# Designing an antibody Fv against a MoaD/ThiS family protein

The target is a bacterial MoaD/ThiS family protein.

Target sequence: MNDTVDQTVEVKVELFGRARIAADRREVTVVVPNRAGARDVAAALLESCPELEGLAVLEDGSGLLESYTLNLNGTTFIGESPVPIEPGDTLLLFSSQAGG

Starting Fv, with heavy (H:) and light (L:) chains each numbered sequentially: VH: DVQLQESGPSLVKPSQTLSLTCSVTGDPSLIDHLSWIRKFPGNRLEYMGYVLDSGVTIYNPSLKSRISITRDTSKNQYYLDLNSVTTEDTATYYCANDDLDYWGQGTLVTVSA VL: DIVLTQSPATLSVTPGNSVSLSCRASQSVYENFHWYQQKSHESPRLLIKYTSTLESGIPSRFSGSGSGTDFTLSINSVETEDFGMYFCQQDEYLPPTFGGGTKLEIK

Predicted complex (target, then binder):
């Protein structure tokens, strides 16, 4: 019997640029809901890697800075609307030039 | 210690697919992610893309419709395919680790009729 | 893409003199900035990472400085083995980009 309401999953977040420097590592493992949006990932990042506060993650922990982009598996942009996250997925966190 | 070496054809005709292999010897644990970079005549360097240890790829947008980077972890080999080449794809092609501190020796590929 | 502009394109120097090579980024890349050397018929070699950190095995006559958009590679007392191409590179923004190079040649 699977009760999916509070399920979480461990995923890798690959870090680029200043986030990689601040974390002093290429990737971090975070725990997110099995349906997650950018806010969920930001909160999980702050918990696992507080060095990202005020850099990639807003100082209040409510989301990512506007200059950061979150991508699932190199194929799907993650914004406000949650998407399915499965074991073995990789999230990419990188700086983007001026957003659209 | 790790060594990288590119291999493949040195001459490719326009409209064909350029296919290269990067072979990793030594300690493959030193290669988490593998990058492909090319240097054009006139010394301009271009980062083409890379593949993560998970198999996820990240490509330079200028190439994304033509490029494929893959790997075979059982052989410690990485592959570059570049489709529909033109003479402007003539370059020396390098593989390198993610931090770009280990590079292969490079292989010149000429695209010519 | 982030454009890196290197100057001068060619720099002629007598061995024993010191030189500085310049690289300017089209927008801030913070300290995510690196320098490479490439001699004829060789692969690029990392010299300086993160603006100013000397890579292991690189002679101490090389140094890097700068921040944001303006970066400098300095070579004290150039030796004959130092002649070749020098490239700057940023990896704050994807895709990573390289400068157009400075050729260091004997005067």
């Amino acid at each position: 019997m699977n009760d999916t309401v509070d399920q979480t999953v461990e995923v890798k977040v690959e870090l680029f640029g200043r986030a990689r420097i601040a974390a002093d590592r290429r990737e971090v493992t975070v725990v997110v809901p099995n349906r997650a949006g950018a806010r969920d990932v930001a909160a999980a990042l702050l918990e696992s890697c507080p060095e990202l506060e005020g850099l990639a993650v807003l100082e209040d922990g409510s989301g990512l800075l506007e200059s950061y982009t979150l991508n699932l598996n190199g194929t799907t942009f993650i914004g406000e609307s949650p998407v399915p996250i499965e074991p073995g997925d990789t999230l990419l966190l990188f700086s983007s030039q001026a957003g659209g | 210690d790790v060594q990288l070496q590119e291999s493949g054809p040195s001459l490719v005709k326009p409209s064909q697919t350029l296919s290269l292999t990067c072979s990793v010897t030594g300690d493959p644990s030193l290669i988490d992610h593998l990058s492909w970079i090319r240097k054009f005549p006139g010394n301009r360097l271009e980062y083409m893309g890379y593949v993560l240890d998970s198999g996820v790829t990240i490509y330079n947008p200028s190439l994304k419709s033509r490029i494929s980077i893959t790997r075979d972890t059982s052989k410690n080999q990485y592959y570059l395919d570049l489709n529909s080449v033109t003479t402007e794809d003539t370059a020396t092609y390098y593989c390198a680790n993610d931090d770009l501190d280990y590079w292969g020796q490079g292989t010149l590929v000429t695209v010519s009729a | 893409d982030i454009v890196l502009t290197q100057s001068p394109a060619t720099l002629s120097v007598t061995p024993g003199n010191s030189v500085s090579l310049s690289c300017r980024a089209s927008q801030s890349v913070y300290e995510n900035f690196h320098w490479y050397q490439q001699k004829s018929h060789e692969s690029p070699r990392l010299l300086i990472k993160y603006t100013s950190t000397l890579e292991s095995g690189i002679p101490s006559r090389f140094s890097g400085s700068g921040s944001g958009t303006d970066f400098t590679l300095s070579i004290n007392s150039v030796e004959t083995e130092d002649f070749g191409m020098y490239f700057c590179q940023q990896d704050e923004y994807l895709p990573p980009t390289f400068g157009g190079g400075t050729k260091l040649e004997i005067k």

All structures and effects on binding here come from computation, not experiment.

## The target's helix and neighbouring strands

Problem: What happens to predicted binding with L:Asn32His, in CDR-L1?

Solution: It weakens. L:Asn32 packs against the target's Gly17 and hydrogen-bonds to its backbone. Histidine does both and also reaches Arg18 and Ile21 in the target's helix. However, L:Glu92 loses its salt bridge to Arg18 and H:His33 its packing on the target's Glu14, which may outweigh the gains.

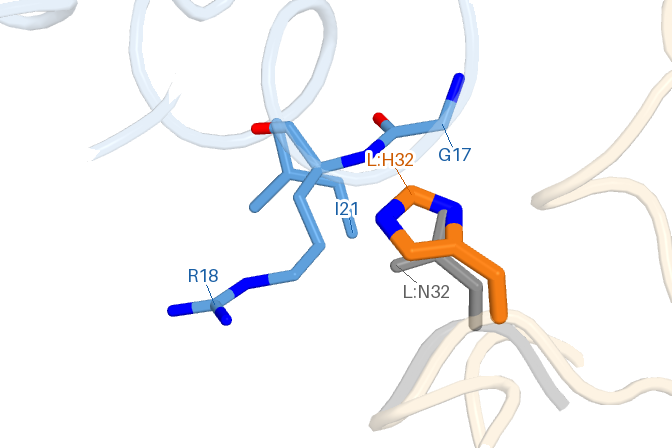
L:Asn32His beside target Gly17, Arg18 and Ile21, with the old side chain gray, the new one orange and target residues blue. Here and below, any dashes link polar atoms that lie close in one sampled model; a bond that most other predictions lack is treated as absent in the text.

Problem: If we introduce H:Leu52Ile, in CDR-H2, does predicted binding go down?

Solution: Yes, it drops. Leucine rests against the target's Glu14, whereas isoleucine meets Thr90 instead. Branching closer to the backbone seems to suit this strand surface less well.

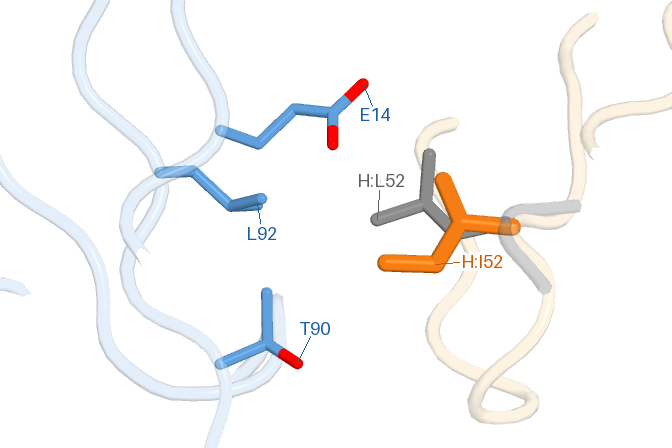
H:Leu52Ile with target Glu14, Thr90 and Leu92.

Problem: Which direction does predicted binding move with L:Asn32Leu?

Solution: Upward, and this variant becomes the parent. Leucine gives up the backbone hydrogen bond but packs on the target's Gly17, Arg18 and Ile21. Unlike histidine, it preserves the Arg18 salt bridge, suggesting that a nonpolar side chain fits here without disturbing its neighbours. L:Tyr30 also gains a hydrogen bond to Arg18, and H:Val56 packs on the target's Leu92.

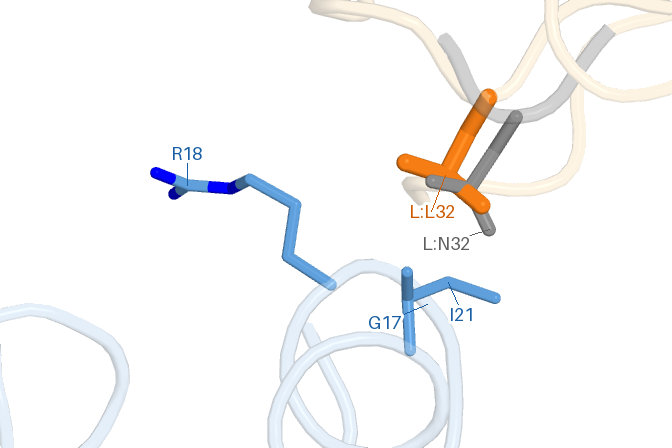
L:Asn32Leu with target Gly17, Arg18 and Ile21.

## The hydrophobic patch and its surroundings

Problem: Is the CDR-H2 variant H:Ile58Tyr expected to keep, gain or lose binding?

Solution: It is likely to lose a great deal. Isoleucine packs on the target's Phe16 and Leu92. The larger ring may not fit this parent, but the variant has no reliable modelled pose to confirm that.

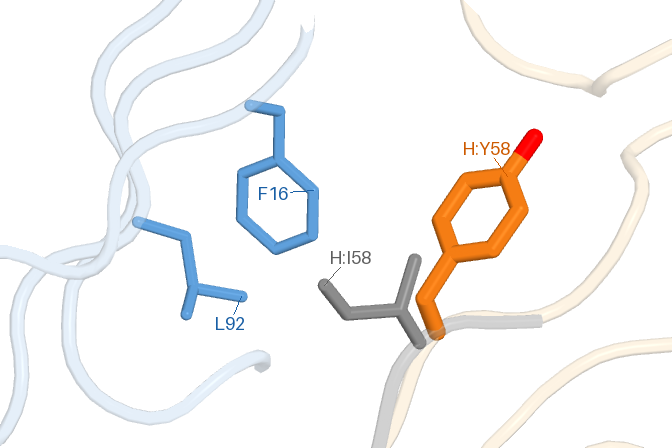
H:Ile58Tyr with target Phe16 and Leu92.

Problem: What happens to predicted binding with L:Leu94Gly, in CDR-L3?

Solution: It gets weaker. Leucine lies against the target's Phe16 and Phe94 and makes a backbone hydrogen bond with Ser95. Glycine only grazes Gln97, probably leaving the aromatic patch poorly covered. H:Ile58 also loses contact with Phe16, and L:Tyr30 its hydrogen bond to Arg18.

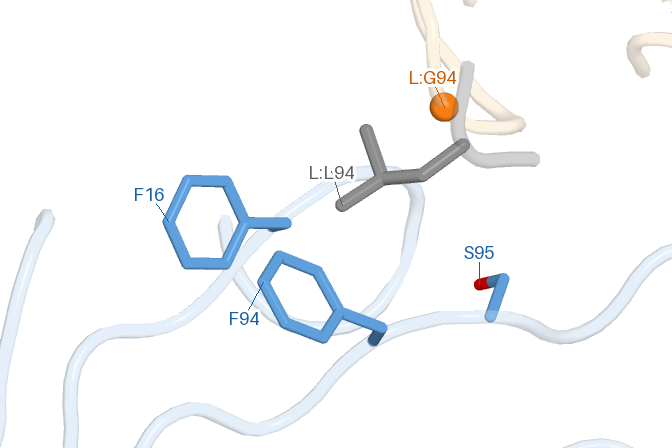
L:Leu94Gly with target Phe16, Phe94 and Ser95.

## Around the target's arginines

Problem: Does L:Tyr50Leu + L:Asp91Thr, in CDR-L2 and CDR-L3, lower predicted binding?

Solution: No, it holds steady, and the parent stays. Leucine takes over tyrosine's packing on the target's Ile21, so a ring seems unnecessary. Either residue at L:91 only brushes the target's Gly17. L:Tyr30 loses its hydrogen bond to Arg18 at no evident net cost.

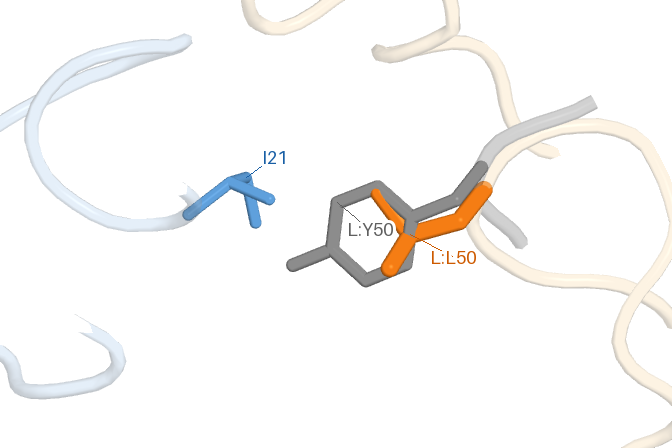
L:Tyr50Leu with target Ile21.

Problem: Which way does predicted binding move with L:Tyr30Trp + L:Tyr50Arg?

Solution: It stays about flat, so neither substitution is kept. Tryptophan packs on the target's Arg18 without tyrosine's hydrogen bond. Arginine still packs on Ile21, presumably through its hydrocarbon stem. Preserved packing may be enough at both positions.

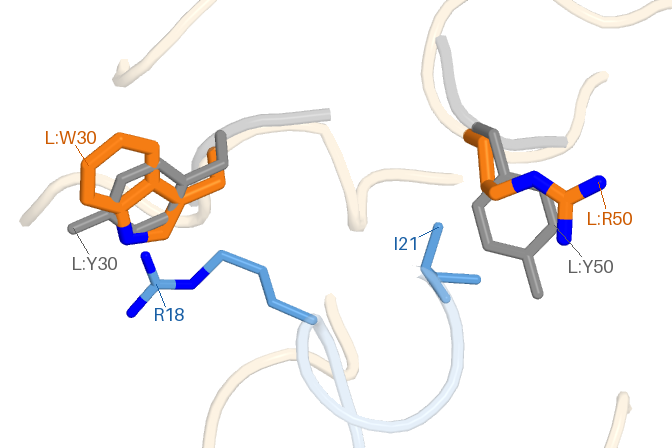
L:Tyr30Trp + L:Tyr50Arg with target Arg18 and Ile21.

Problem: Should the CDR-L3 variant L:Glu92Ser keep, gain or lose binding?

Solution: It is expected to lose heavily. Glutamate packs on the target's Arg18, pairs with its charge, and hydrogen-bonds to its backbone and to Ser95. Short, neutral serine probably cannot replace this network, though the variant yields no dependable pose to inspect.

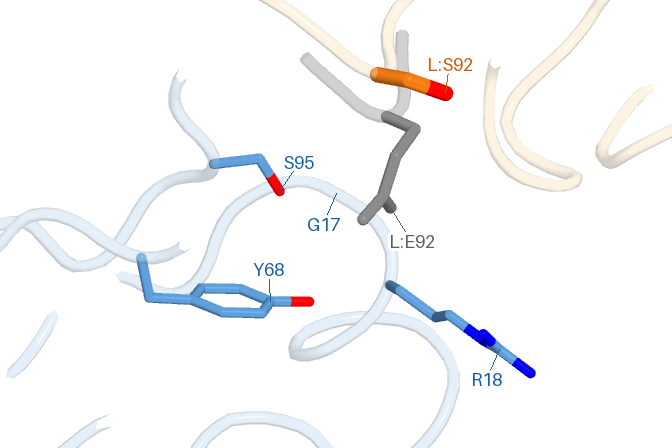
L:Glu92Ser with target Gly17, Arg18, Tyr68 and Ser95.

Problem: What happens to predicted binding with H:Asp98Leu + L:Leu32Asp, in CDR-H3 and CDR-L1?

Solution: It weakens. H:Asp98 forms salt bridges with the target's Arg20 and Arg26, which leucine scarcely reaches. L:Asp32 keeps only the Ile21 contact, placing a charge against a nonpolar side chain, and L:Leu94 loses its packing on the target's Phe16. Either substitution could be responsible.

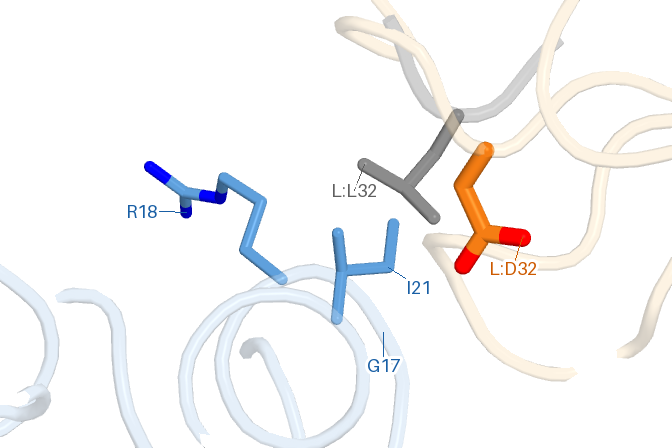
L:Leu32Asp with target Gly17, Arg18 and Ile21.

## From Phe16 to Arg18

Problem: If we introduce H:Tyr50Asn, in CDR-H2, does predicted binding fall?

Solution: No, it is roughly unchanged, and the parent stays. Tyrosine packs on the target's Phe16, while asparagine makes no lasting contact. Tyrosine apparently contributes little overall here.

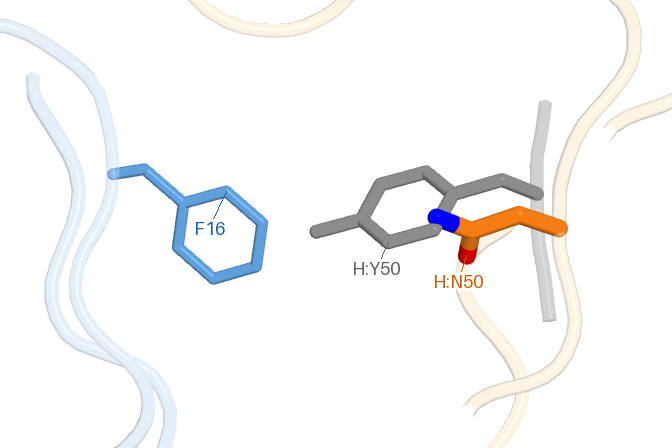
H:Tyr50Asn with target Phe16.

Problem: Which direction does predicted binding take with L:Asp91Gly + L:Leu94Asp?

Solution: Downward. L:91 remains marginal. L:Asp94 still meets the target's Phe94 but loses Phe16, and its backbone hydrogen bond shifts from Ser95 to Gln97. H:Ile58 also moves from Phe16 to Phe94. Losing the hydrophobic leucine is the likelier cause, given the glycine result at L:94, though this pair does not isolate it.

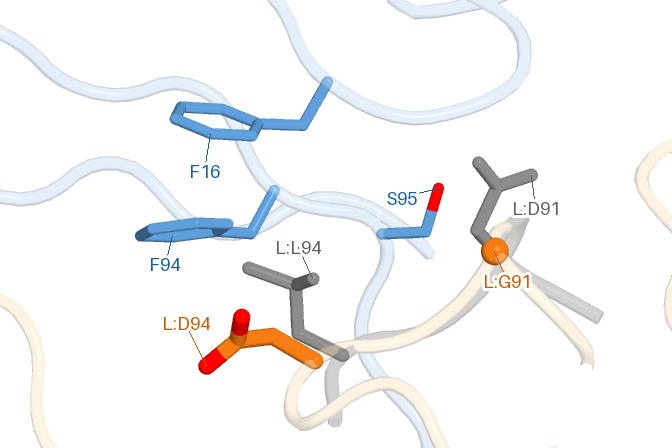
L:Asp91Gly + L:Leu94Asp with target Phe16, Phe94 and Ser95.

Problem: Is the CDR-L1 variant L:Tyr30Gln expected to keep, gain or lose binding?

Solution: It is likely to lose much of it, and no trustworthy pose emerges. Tyrosine packs on and hydrogen-bonds to the target's Arg18. Since the tryptophan-containing variant manages without that bond, an aromatic face against the arginine is plausibly what matters.

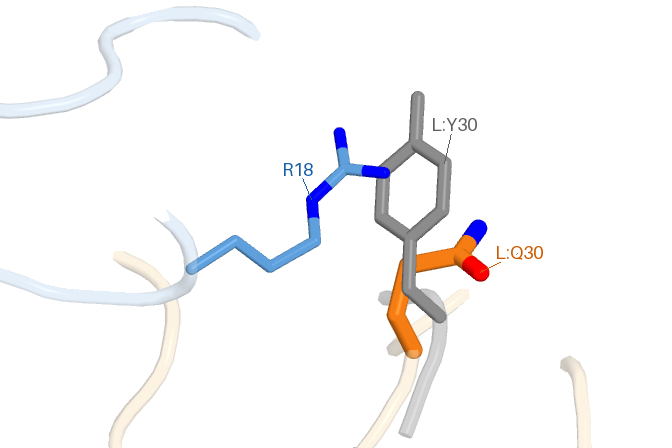
L:Tyr30Gln with target Arg18.

Problem: What happens to predicted binding with H:Tyr50Phe?

Solution: It improves, giving a new parent. Phenylalanine keeps the target's Phe16 and adds Leu92, although H:Ile58 loses Phe16 and H:Asp32 nears the like-charged Glu14. Tyrosine's hydroxyl may offset the benefit of its ring on this nonpolar patch, which would explain why asparagine does about as well and phenylalanine better.

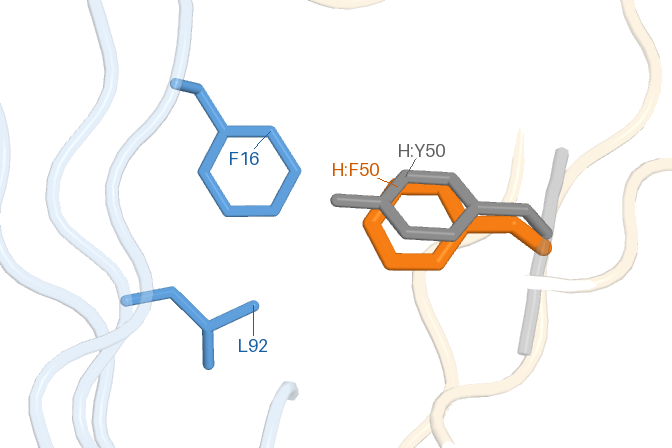
H:Tyr50Phe with target Phe16 and Leu92.

## Charge pairs and the CDR-H2 edge

Problem: Does H:Asp98Ser bring predicted binding down?

Solution: No, it holds steady, and aspartate stays. Salt bridges to the target's Arg20 and Arg26 give way to a hydrogen bond with Arg26. The charge seems dispensable, perhaps because H:Asp32 and H:Asp99 also pair with Arg26.

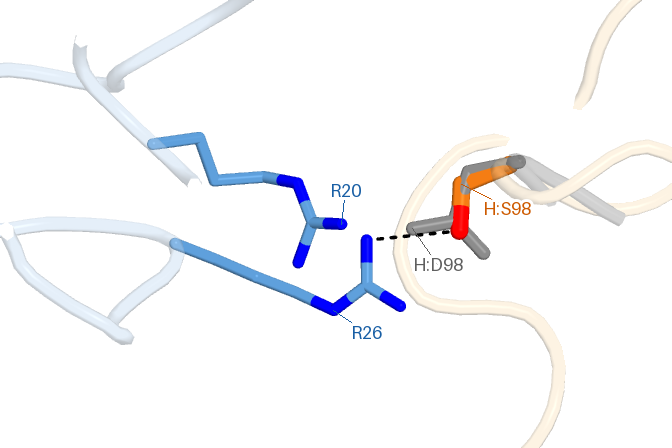
H:Asp98Ser with target Arg20 and Arg26.

Problem: Which way does predicted binding move with L:Tyr30Glu + L:Glu92Asn?

Solution: Downward. L:Glu30 still packs on the target's Arg18. L:Asn92 keeps the hydrogen bond to that residue's backbone but loses the salt bridge, the packing and the bond to the target's Ser95. L:Glu31 picks up a salt bridge to Arg18, perhaps cushioning the loss. The two substitutions' effects cannot be separated.

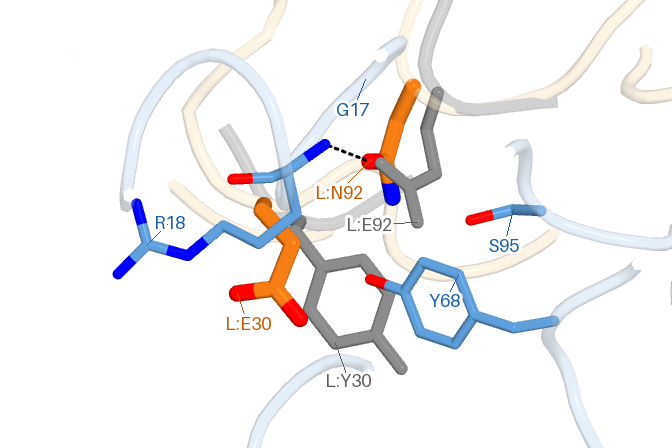
L:Tyr30Glu + L:Glu92Asn with target Gly17, Arg18, Tyr68 and Ser95.

Problem: Is H:Thr57Pro + H:Ile58Tyr expected to keep, gain or lose binding?

Solution: It is likely to gain, and both substitutions are kept. H:Tyr58 packs on the target's Phe94, where isoleucine met Leu92. Threonine grazes the target's Gly74, and proline lightly meets Asn73, Gly74 and Leu92. H:Phe50 loses Leu92, and L:Glu92 its bond to Ser95. H:Ile58Tyr alone fared very poorly in an earlier parent, so proline's backbone constraint, H:Phe50 or both may help accommodate the ring.

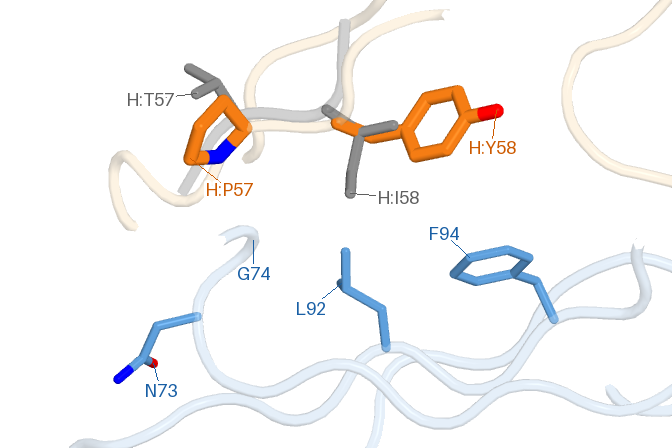
H:Thr57Pro + H:Ile58Tyr with target Asn73, Gly74, Leu92 and Phe94.

## What this target wants

The best design carries H:Tyr50Phe + H:Thr57Pro + H:Ile58Tyr + L:Asn32Leu. It has a confidently modelled interface and is predicted to bind far better than the starting Fv.

Final sequence: VH: DVQLQESGPSLVKPSQTLSLTCSVTGDPSLIDHLSWIRKFPGNRLEYMGFVLDSGVPYYNPSLKSRISITRDTSKNQYYLDLNSVTTEDTATYYCANDDLDYWGQGTLVTVSA VL: DIVLTQSPATLSVTPGNSVSLSCRASQSVYELFHWYQQKSHESPRLLIKYTSTLESGIPSRFSGSGSGTDFTLSINSVETEDFGMYFCQQDEYLPPTFGGGTKLEIK

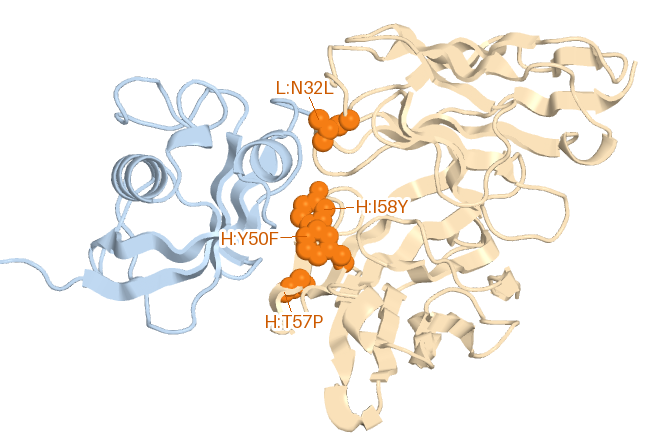
The final complex, with the target pale blue, the binder pale orange and side chains that differ from the start as orange spheres.

The predictions favor hydrophobic cover for the target's Phe16, Leu92 and Phe94, supplied by L:Leu94, H:Phe50, H:Val56 and H:Tyr58, the last only alongside H:Pro57 and H:Phe50. At the target's helix, they favor an aromatic residue at L:30 and glutamate at L:92 against Arg18, with leucine at L:32 spanning Gly17, Arg18 and Ile21.

L:50 and L:91 appear tolerant, though tested only in paired substitutions. Acidic residues surround the target's Arg26, but serine can serve at H:98.

The predictions argue against glycine or aspartate at L:94, histidine or aspartate at L:32, glutamine at L:30, shorter neutral residues at L:92, isoleucine at H:52, and tyrosine at H:58 without its accompanying substitutions.